Reshaping a minibinder against VapC

The target was ribonuclease VapC from Sphingomonas: MILLDTHVVIWAVIADPHLGEQARAAIRQDRDRRISAMVAWEVAMLARKRRLAFSIPVETWLDRAMIALEARDVPVSREIAQEAGGLPDDVHGDPGDRIMVATARQTGAMLITADRKILAYAAAGHLNAIDARA

The starting design was a 74-residue minibinder: QTEAAVLADVRKDMRKIVRRVEALAKDDDDEDFDAAKEEWRKGLAALRKKYSGYSPEIAAKIERIIPLFPFQRQ

Structure prediction before any mutation:
Amino acid sequence: MILLDTHVVIWAVIADPHLGEQARAAIRQDRDRRISAMVAWEVAMLARKRRLAFSIPVETWLDRAMIALEARDVPVSREIAQEAGGLPDDVHGDPGDRIMVATARQTGAMLITADRKILAYAAAGHLNAIDARA
Amino acid sequence: QTEAAVLADVRKDMRKIVRRVEALAKDDDDEDFDAAKEEWRKGLAALRKKYSGYSPEIAAKIERIIPLFPFQRQ
């Protein structure tokens, strides 16, 4: 089971060179691909703030991304939200990062991310993660 | 050439368009973003014209690729 953060979803869908070979191999090998509902929130927010632009509606893009990656949604449950608020040690993440970490912890998934703070948190033993750029 | 080569060329051309459009969407406000969106629209139209004339099967795969590409503002 792998969990893809927002940038990794975009990079994987378009075969972006920023996605490293180790991350590409992990995505190819594990058919149990998960995407948090928080990714939908982040994409919609970035589009609303004119930080990210698509040639199709955001909802349509999200649907197509899920199909292209053969991925399944993971909802933000109460249990995930509570754990995100109370994560051990100071991860210094925004709410989106904390929910992503909590989702990976609750599901036991390997998180694929380029976020340096999350990768450091994983190296400290708090979750399983792969550097998306490696 | 092969279908795989055609789709790879489409992705390569899409990345070129994205780079050009993102250069227009630099650290300027809504006006640069609107100019970038217009360049985006033109770039996509030109790319669709360049890759016209393939079989319906290949054309459908090309049309699945093009809309997946976003561009980002700094």
């Amino acid at each position: 089971m792998i969990l893809l953060d927002t940038h990794v979803v975009i990079w994987a869908v378009i075969a972006d060179p920023h996605l490293g070979e180790q991350a590409r191999a992990a995505i190819r090998q594990d058919r149990d691909r998960r995407i948090s509902a928080m990714v939908a929130w982040e994409v919609a927010m970035l589009a609303r703030k004119r930080r990210l632009a698509f040639s199709i509606p955001v909802e349509t893009w999200l649907d197509r991304a899920m199909i292209a990656l053969e991925a399944r949604d993971v909802p933000v449950s109460r249990e995930i939200a509570q754990e995100a608020g109370g994560l051990p040690d100071d991860v210094h993440g925004d709410p989106g990062d904390r929910i992503m970490v909590a989702t990976a912890r609750q599901t036991g998934a390997m998180l694929i991310t380029a976020d340096r703070k999350i990768l450091a948190y994983a190296a400290a033993g708090h979750l399983n993660a792969i550097d998306a750029r490696a | 050439q092969t279908e795989a080569a055609v789709l790879a060329d489409v992705r390569k051309d899409m990345r070129k368009i994205v780079r050009r459009v993102e250069a227009l969407a630099k650290d300027d406000d809504d006006e640069d973003f609107d100019a970038a969106k217009e360049e985006w629209r033109k770039g996509l139209a030109a790319l669709r014209k360049k890759y016209s004339g393939y079989s319906p099967e290949i054309a459908a795969k090309i049309e699945r690729i093009i809309p997946l590409f976003p561009f980002q503002r700094q």

The site combined a target loop running from R50 to I56 with a largely hydrophobic helical surface that included I10, V13, I14 and W61. The binder laid the end of its third helix and its tail across this site, while its second helix faced target R50 and its first reached target P17. All structures and outcomes here were computed from models of the interface, not measured.

The first trial was R15L+Q74W, which I'd call a heavy loser for predicted binding. In the binder's first helix, R15 had rested against target P17, whereas leucine met I14 and D16, and binder R19 gained a salt bridge to D16. Position 74, at the tail's tip, made no lasting contact either way. The contacts did not clearly explain the drop.

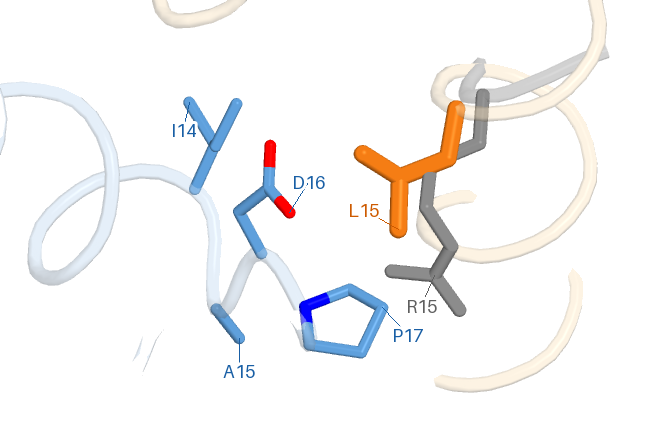
R15L beside target I14, A15, D16 and P17, with the old side chain gray, the new one orange and target residues blue. These views use one predicted model apiece and draw its polar contacts as dashes; only those that persist from model to model count as bonds in the text.

Once P70S+F71L was introduced, the binder was predicted to bind far more weakly. In the tail, P70 had nestled among target I10, L52 and F54, and F71 had lain against A53, their backbones hydrogen-bonded. The variant could not be placed reliably. Serine lacks proline's rigidity and nonpolar ring, which may have mattered, though F71L could also have contributed.

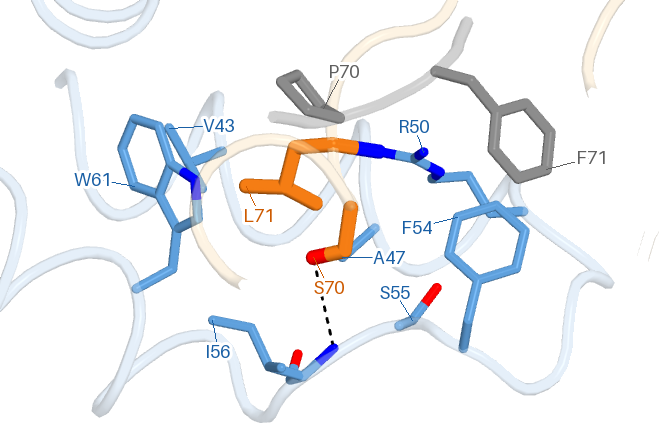
P70S+F71L with target V43, A47, R50, F54, S55, I56 and W61.

D34S+E63R came next, and modelled binding fell sharply. Serine removed the second helix's salt bridge from D34 to target R50, and binder F33 lost touch with A53. In the third helix, E63 had grazed target R64, while arginine found no partner. Making the binder more positive near these target arginines was plausibly unfavorable.

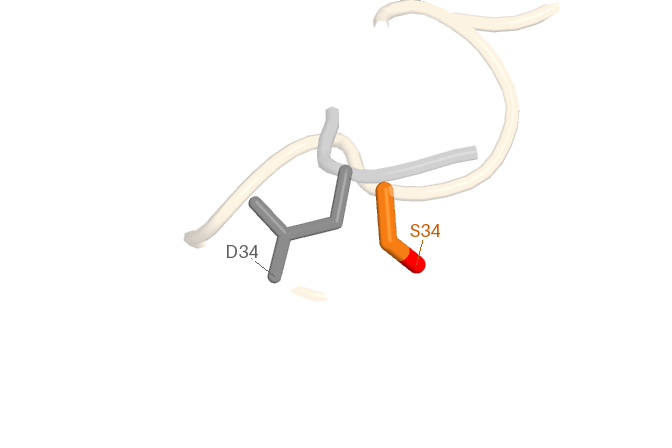
D34S, with the old binder superimposed on the new pose and no target residue near enough to draw.

With P67A+Q74F in place, the binder underperformed the working design in the prediction. Alanine kept the third helix's contact with target I56, and phenylalanine only brushed R51. Binder R15 and R73 even gained hydrogen bonds, so the contacts left the decline unexplained.

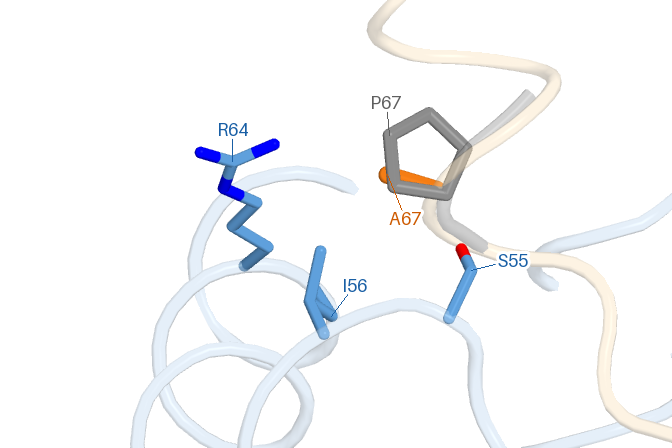
P67A with target S55, I56 and R64.

F33Y+R73E strongly disfavored binding in the model. F33, in the second helix, had leaned on target R50 and A53, while R73 in the tail had lain along R50 and R51, bonding backbone to backbone with R51. No dependable pose emerged, so the added hydroxyl and the reversed charge could not be judged separately.

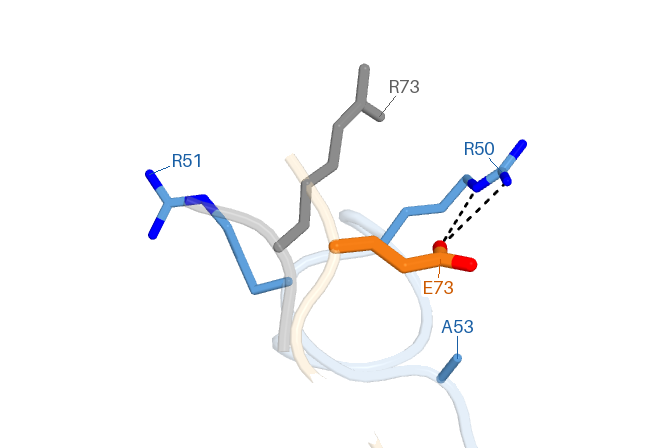
R73E with target R50, R51 and A53.

The computed outcome of R73N+Q74N was an essentially unchanged complex. N73 kept the backbone bond to target R51 and added hydrogen bonds to R50 and R51, while N74 stayed free. The salt bridge from binder D34 to R50 disappeared, suggesting that its loss alone did not explain the D34S+E63R result. The starting sequence remained the working design.

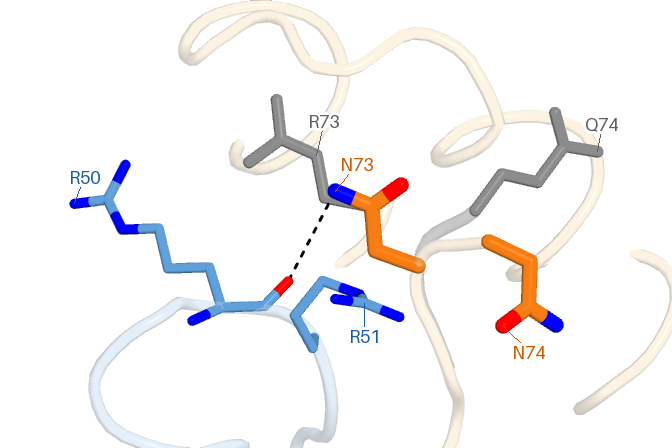
R73N+Q74N with target R50 and R51.

I'd call F33W+R73Y a heavy loser for predicted binding. Large aromatic rings replaced both the phenylalanine beside target R50 and A53 and the arginine along R51, and the binder's position became uncertain. Crowding against the target loop was one possible cause.

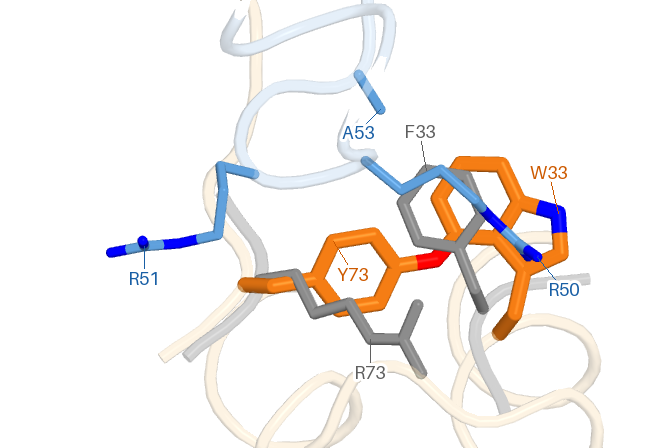
F33W+R73Y with target R50, R51 and A53.

Once R11K+F69K was introduced, the expected binding was much weaker. R11, in the first helix, had only skimmed target I14 and A15, while F69 in the tail had covered I14. No trustworthy pose remained. Putting a charged lysine against that hydrophobic side chain seemed the likelier problem, although neither replacement was tested alone.

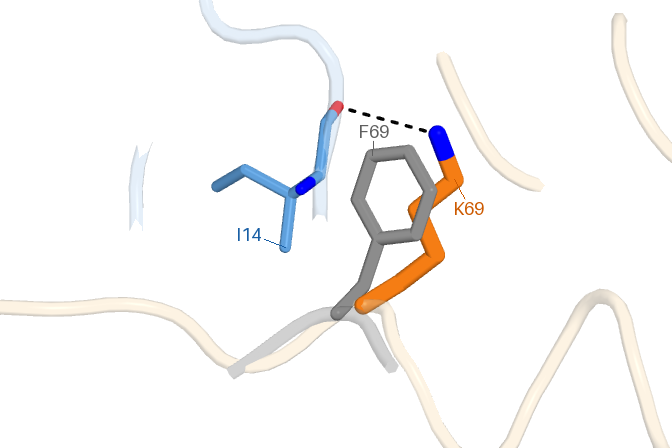
F69K with target I14.

The next trial tried P67Q+Q72E, and modelled binding rose. Q67 preserved the contact with target I56 and added a hydrogen bond to R64, which proline's side chain cannot form. In the tail, E72 still lay against L52 and gained a hydrogen bond to H7. Binder R15 also bonded to the backbone of A15. Both replacements thus added a polar partner without giving up packing, a plausible source of their joint benefit. This became the working design.

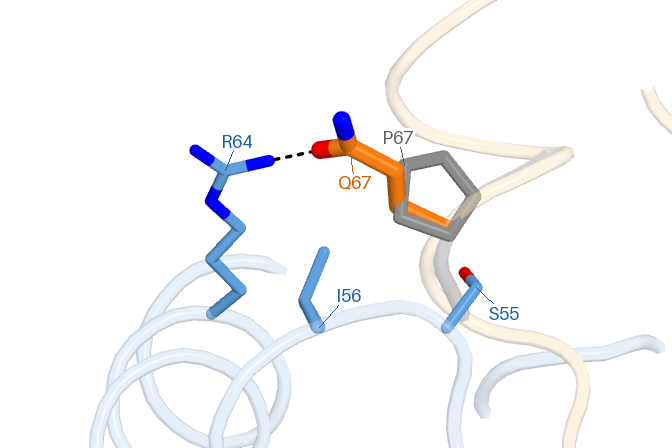
P67Q with target S55, I56 and R64.

With A35E+W40F in place, the binder outperformed the working design in the prediction. Both positions lay in the second helix, and 35 had no stable target contact before or after. W40 had just grazed target F54 and S55, whereas the smaller phenylalanine settled against S55. Binder D30 now pressed against R50, and F33 extended its contacts to R51 and L52. The smaller ring may have let the helix sit better, though an indirect effect of E35 remained possible. Both replacements were carried forward.

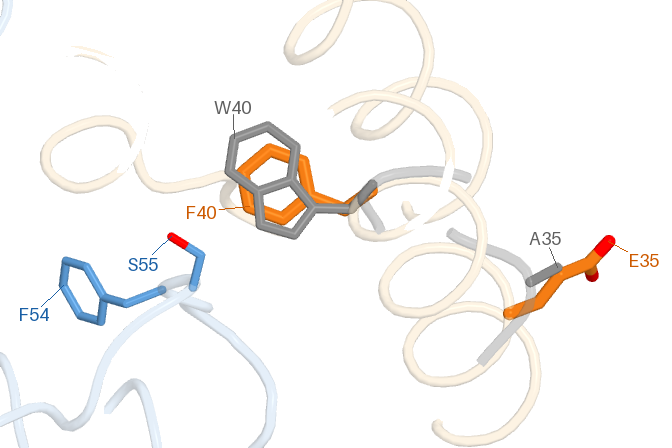
A35E+W40F with target F54 and S55.

R64E+R73N had a neutral influence on computed binding. The binder's own position 64, in the third helix, stayed clear of the target with either charge. N73 reproduced arginine's hydrogen bonds to the backbone of target R50 and R51. The newly gained packing by binder D30 and F33 vanished without evident cost, so it was probably not the main benefit of A35E+W40F. The working design was kept.

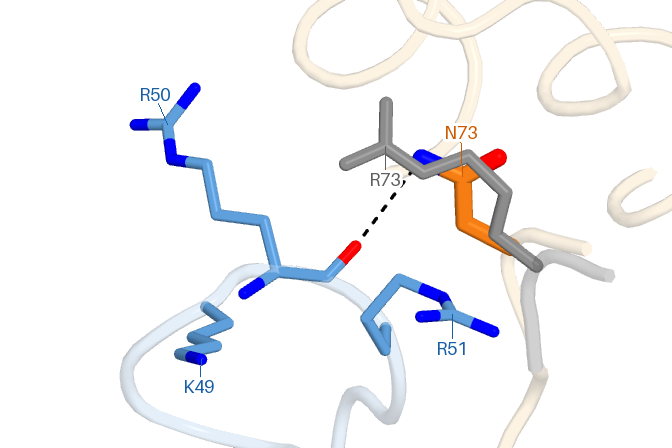
R73N with target K49, R50 and R51.

The predicted outcome of R15M+F71H was a greatly destabilized complex. Methionine retained target P17 and added I14 and D16, and binder R19 again paired with D16. H71 kept phenylalanine's contacts with A53. However, binder D30 lost both its packing and its salt bridge with R50, and F33 left L52. As with leucine, a nonpolar residue at 15 accompanied a shift toward D16 and a poor result, but histidine could have shared the blame.

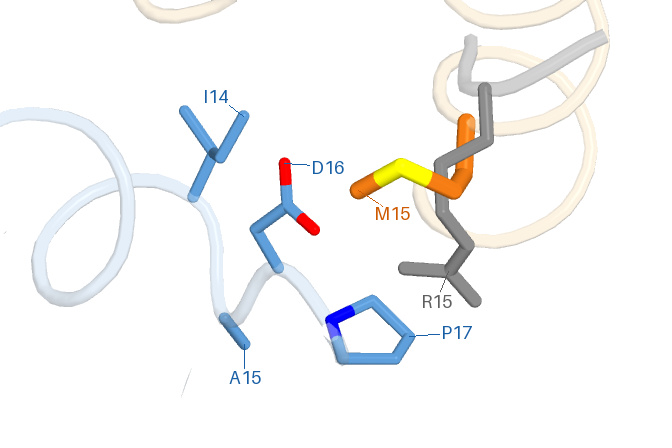
R15M with target I14, A15, D16 and P17.

I'd call F33L+E72M a loser for predicted binding. F33 had spanned target R50 through A53, but leucine reached only R50. Methionine stayed against L52 but could not keep glutamate's hydrogen bond to H7. Binder D30 and R73 also loosened their hold on R50. Reduced coverage of the loop and the missing polar bond were both reasonable explanations.

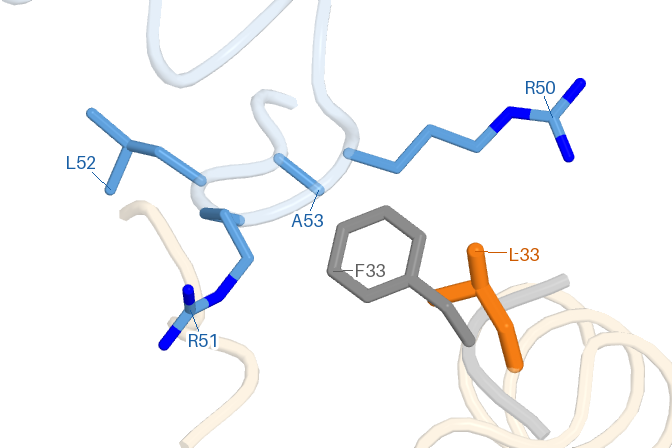
F33L+E72M with target R50, R51, L52 and A53.

Once L68Y+F69L was introduced, the binder was predicted to be far weaker. At the end of the third helix, Y68 kept leucine's packing and backbone bond with target W61 and also reached V13, I14 and R64. L69 still met I14, and binder R11, R64 and I66 gained contacts. The contacts did not explain the fall, and showed that touching more of the target need not mean a better fit.

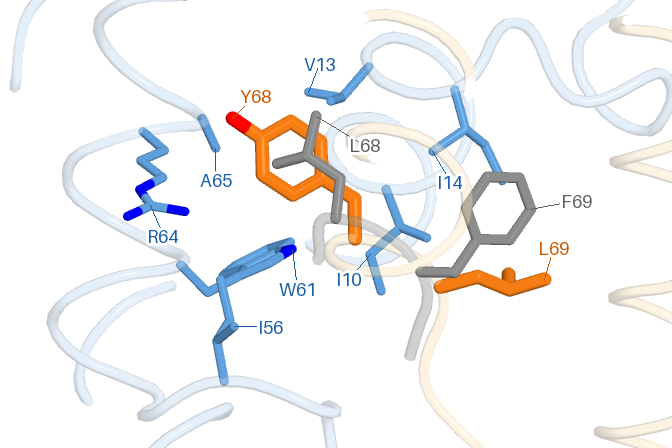
L68Y+F69L with target I10, V13, I14, I56, W61, R64 and A65.

With R73S+Q74N tried, modelled binding held steady. Serine gave up arginine's packing and its hydrogen bond to target R50, keeping only the backbone pairing with R51, and N74 remained unengaged. Binder D30 and F33 also shed some packing. This suggested that position 73 served mainly through its backbone. The working design stayed.

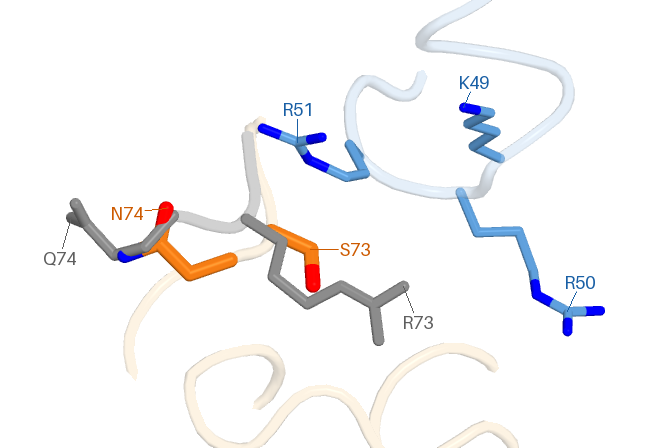
R73S+Q74N with target K49, R50 and R51.

With R73N+Q74N in place, now on the updated sequence, the binder matched the working design in the prediction. N73 held the hydrogen bonds to target R50 and R51, N74 found no partner, and binder D30 and F33 lost the same packing as with serine. The pair was therefore tolerated in both backgrounds, but was not adopted.

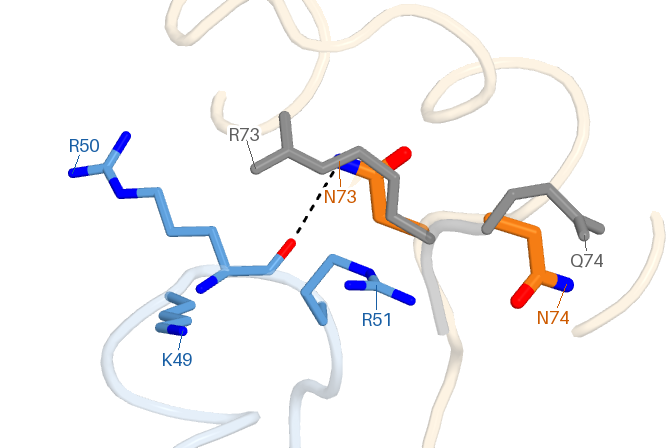
R73N+Q74N with target K49, R50 and R51.

The best design carried A35E+W40F+P67Q+Q72E and was predicted to bind better than the start, with a confidently modelled interface: QTEAAVLADVRKDMRKIVRRVEALAKDDDDEDFDEAKEEFRKGLAALRKKYSGYSPEIAAKIERIIQLFPFERQ

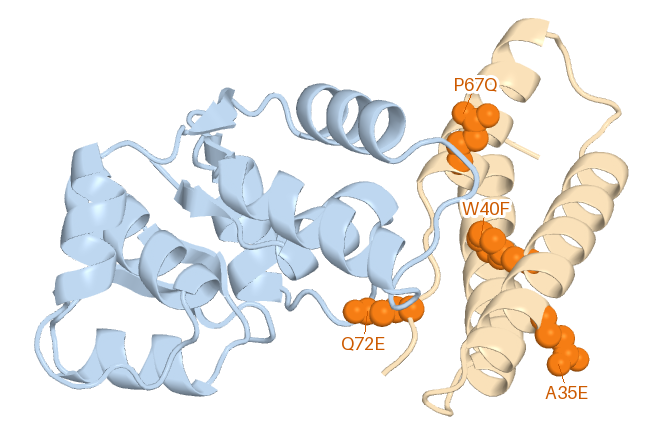
The final complex, with the target pale blue, the binder pale orange and side chains that differ from the start as orange spheres.

Overall, the predictions favored a binder that paired its backbone with the target loop and covered the neighboring hydrophobic surface. Binder positions 71 and 73 supplied the backbone bonds, to target A53 and R51, while L68, F69 and P70 covered W61, I14 and the patch formed by I10, L52 and F54. Beside these nonpolar residues, the models favored side chains able both to pack and to hydrogen-bond, with Q67 at target I56 and R64, and E72 at L52 and H7. In the second helix, they favored phenylalanine at 33 and 40, with acidic D30 and D34 facing target R50. Position 73 tolerated arginine, asparagine or serine, and the tip at 74 contributed little contact.

The predictions argued against variants with a nonpolar residue at 15, a substitute for phenylalanine at 33, 69 or 71, tyrosine at 68, serine at 70, a large aromatic at 74, or lost negative charge at 34 and 63. Because every replacement was tested with a partner, these preferences were inferences from pairs rather than verdicts on single residues.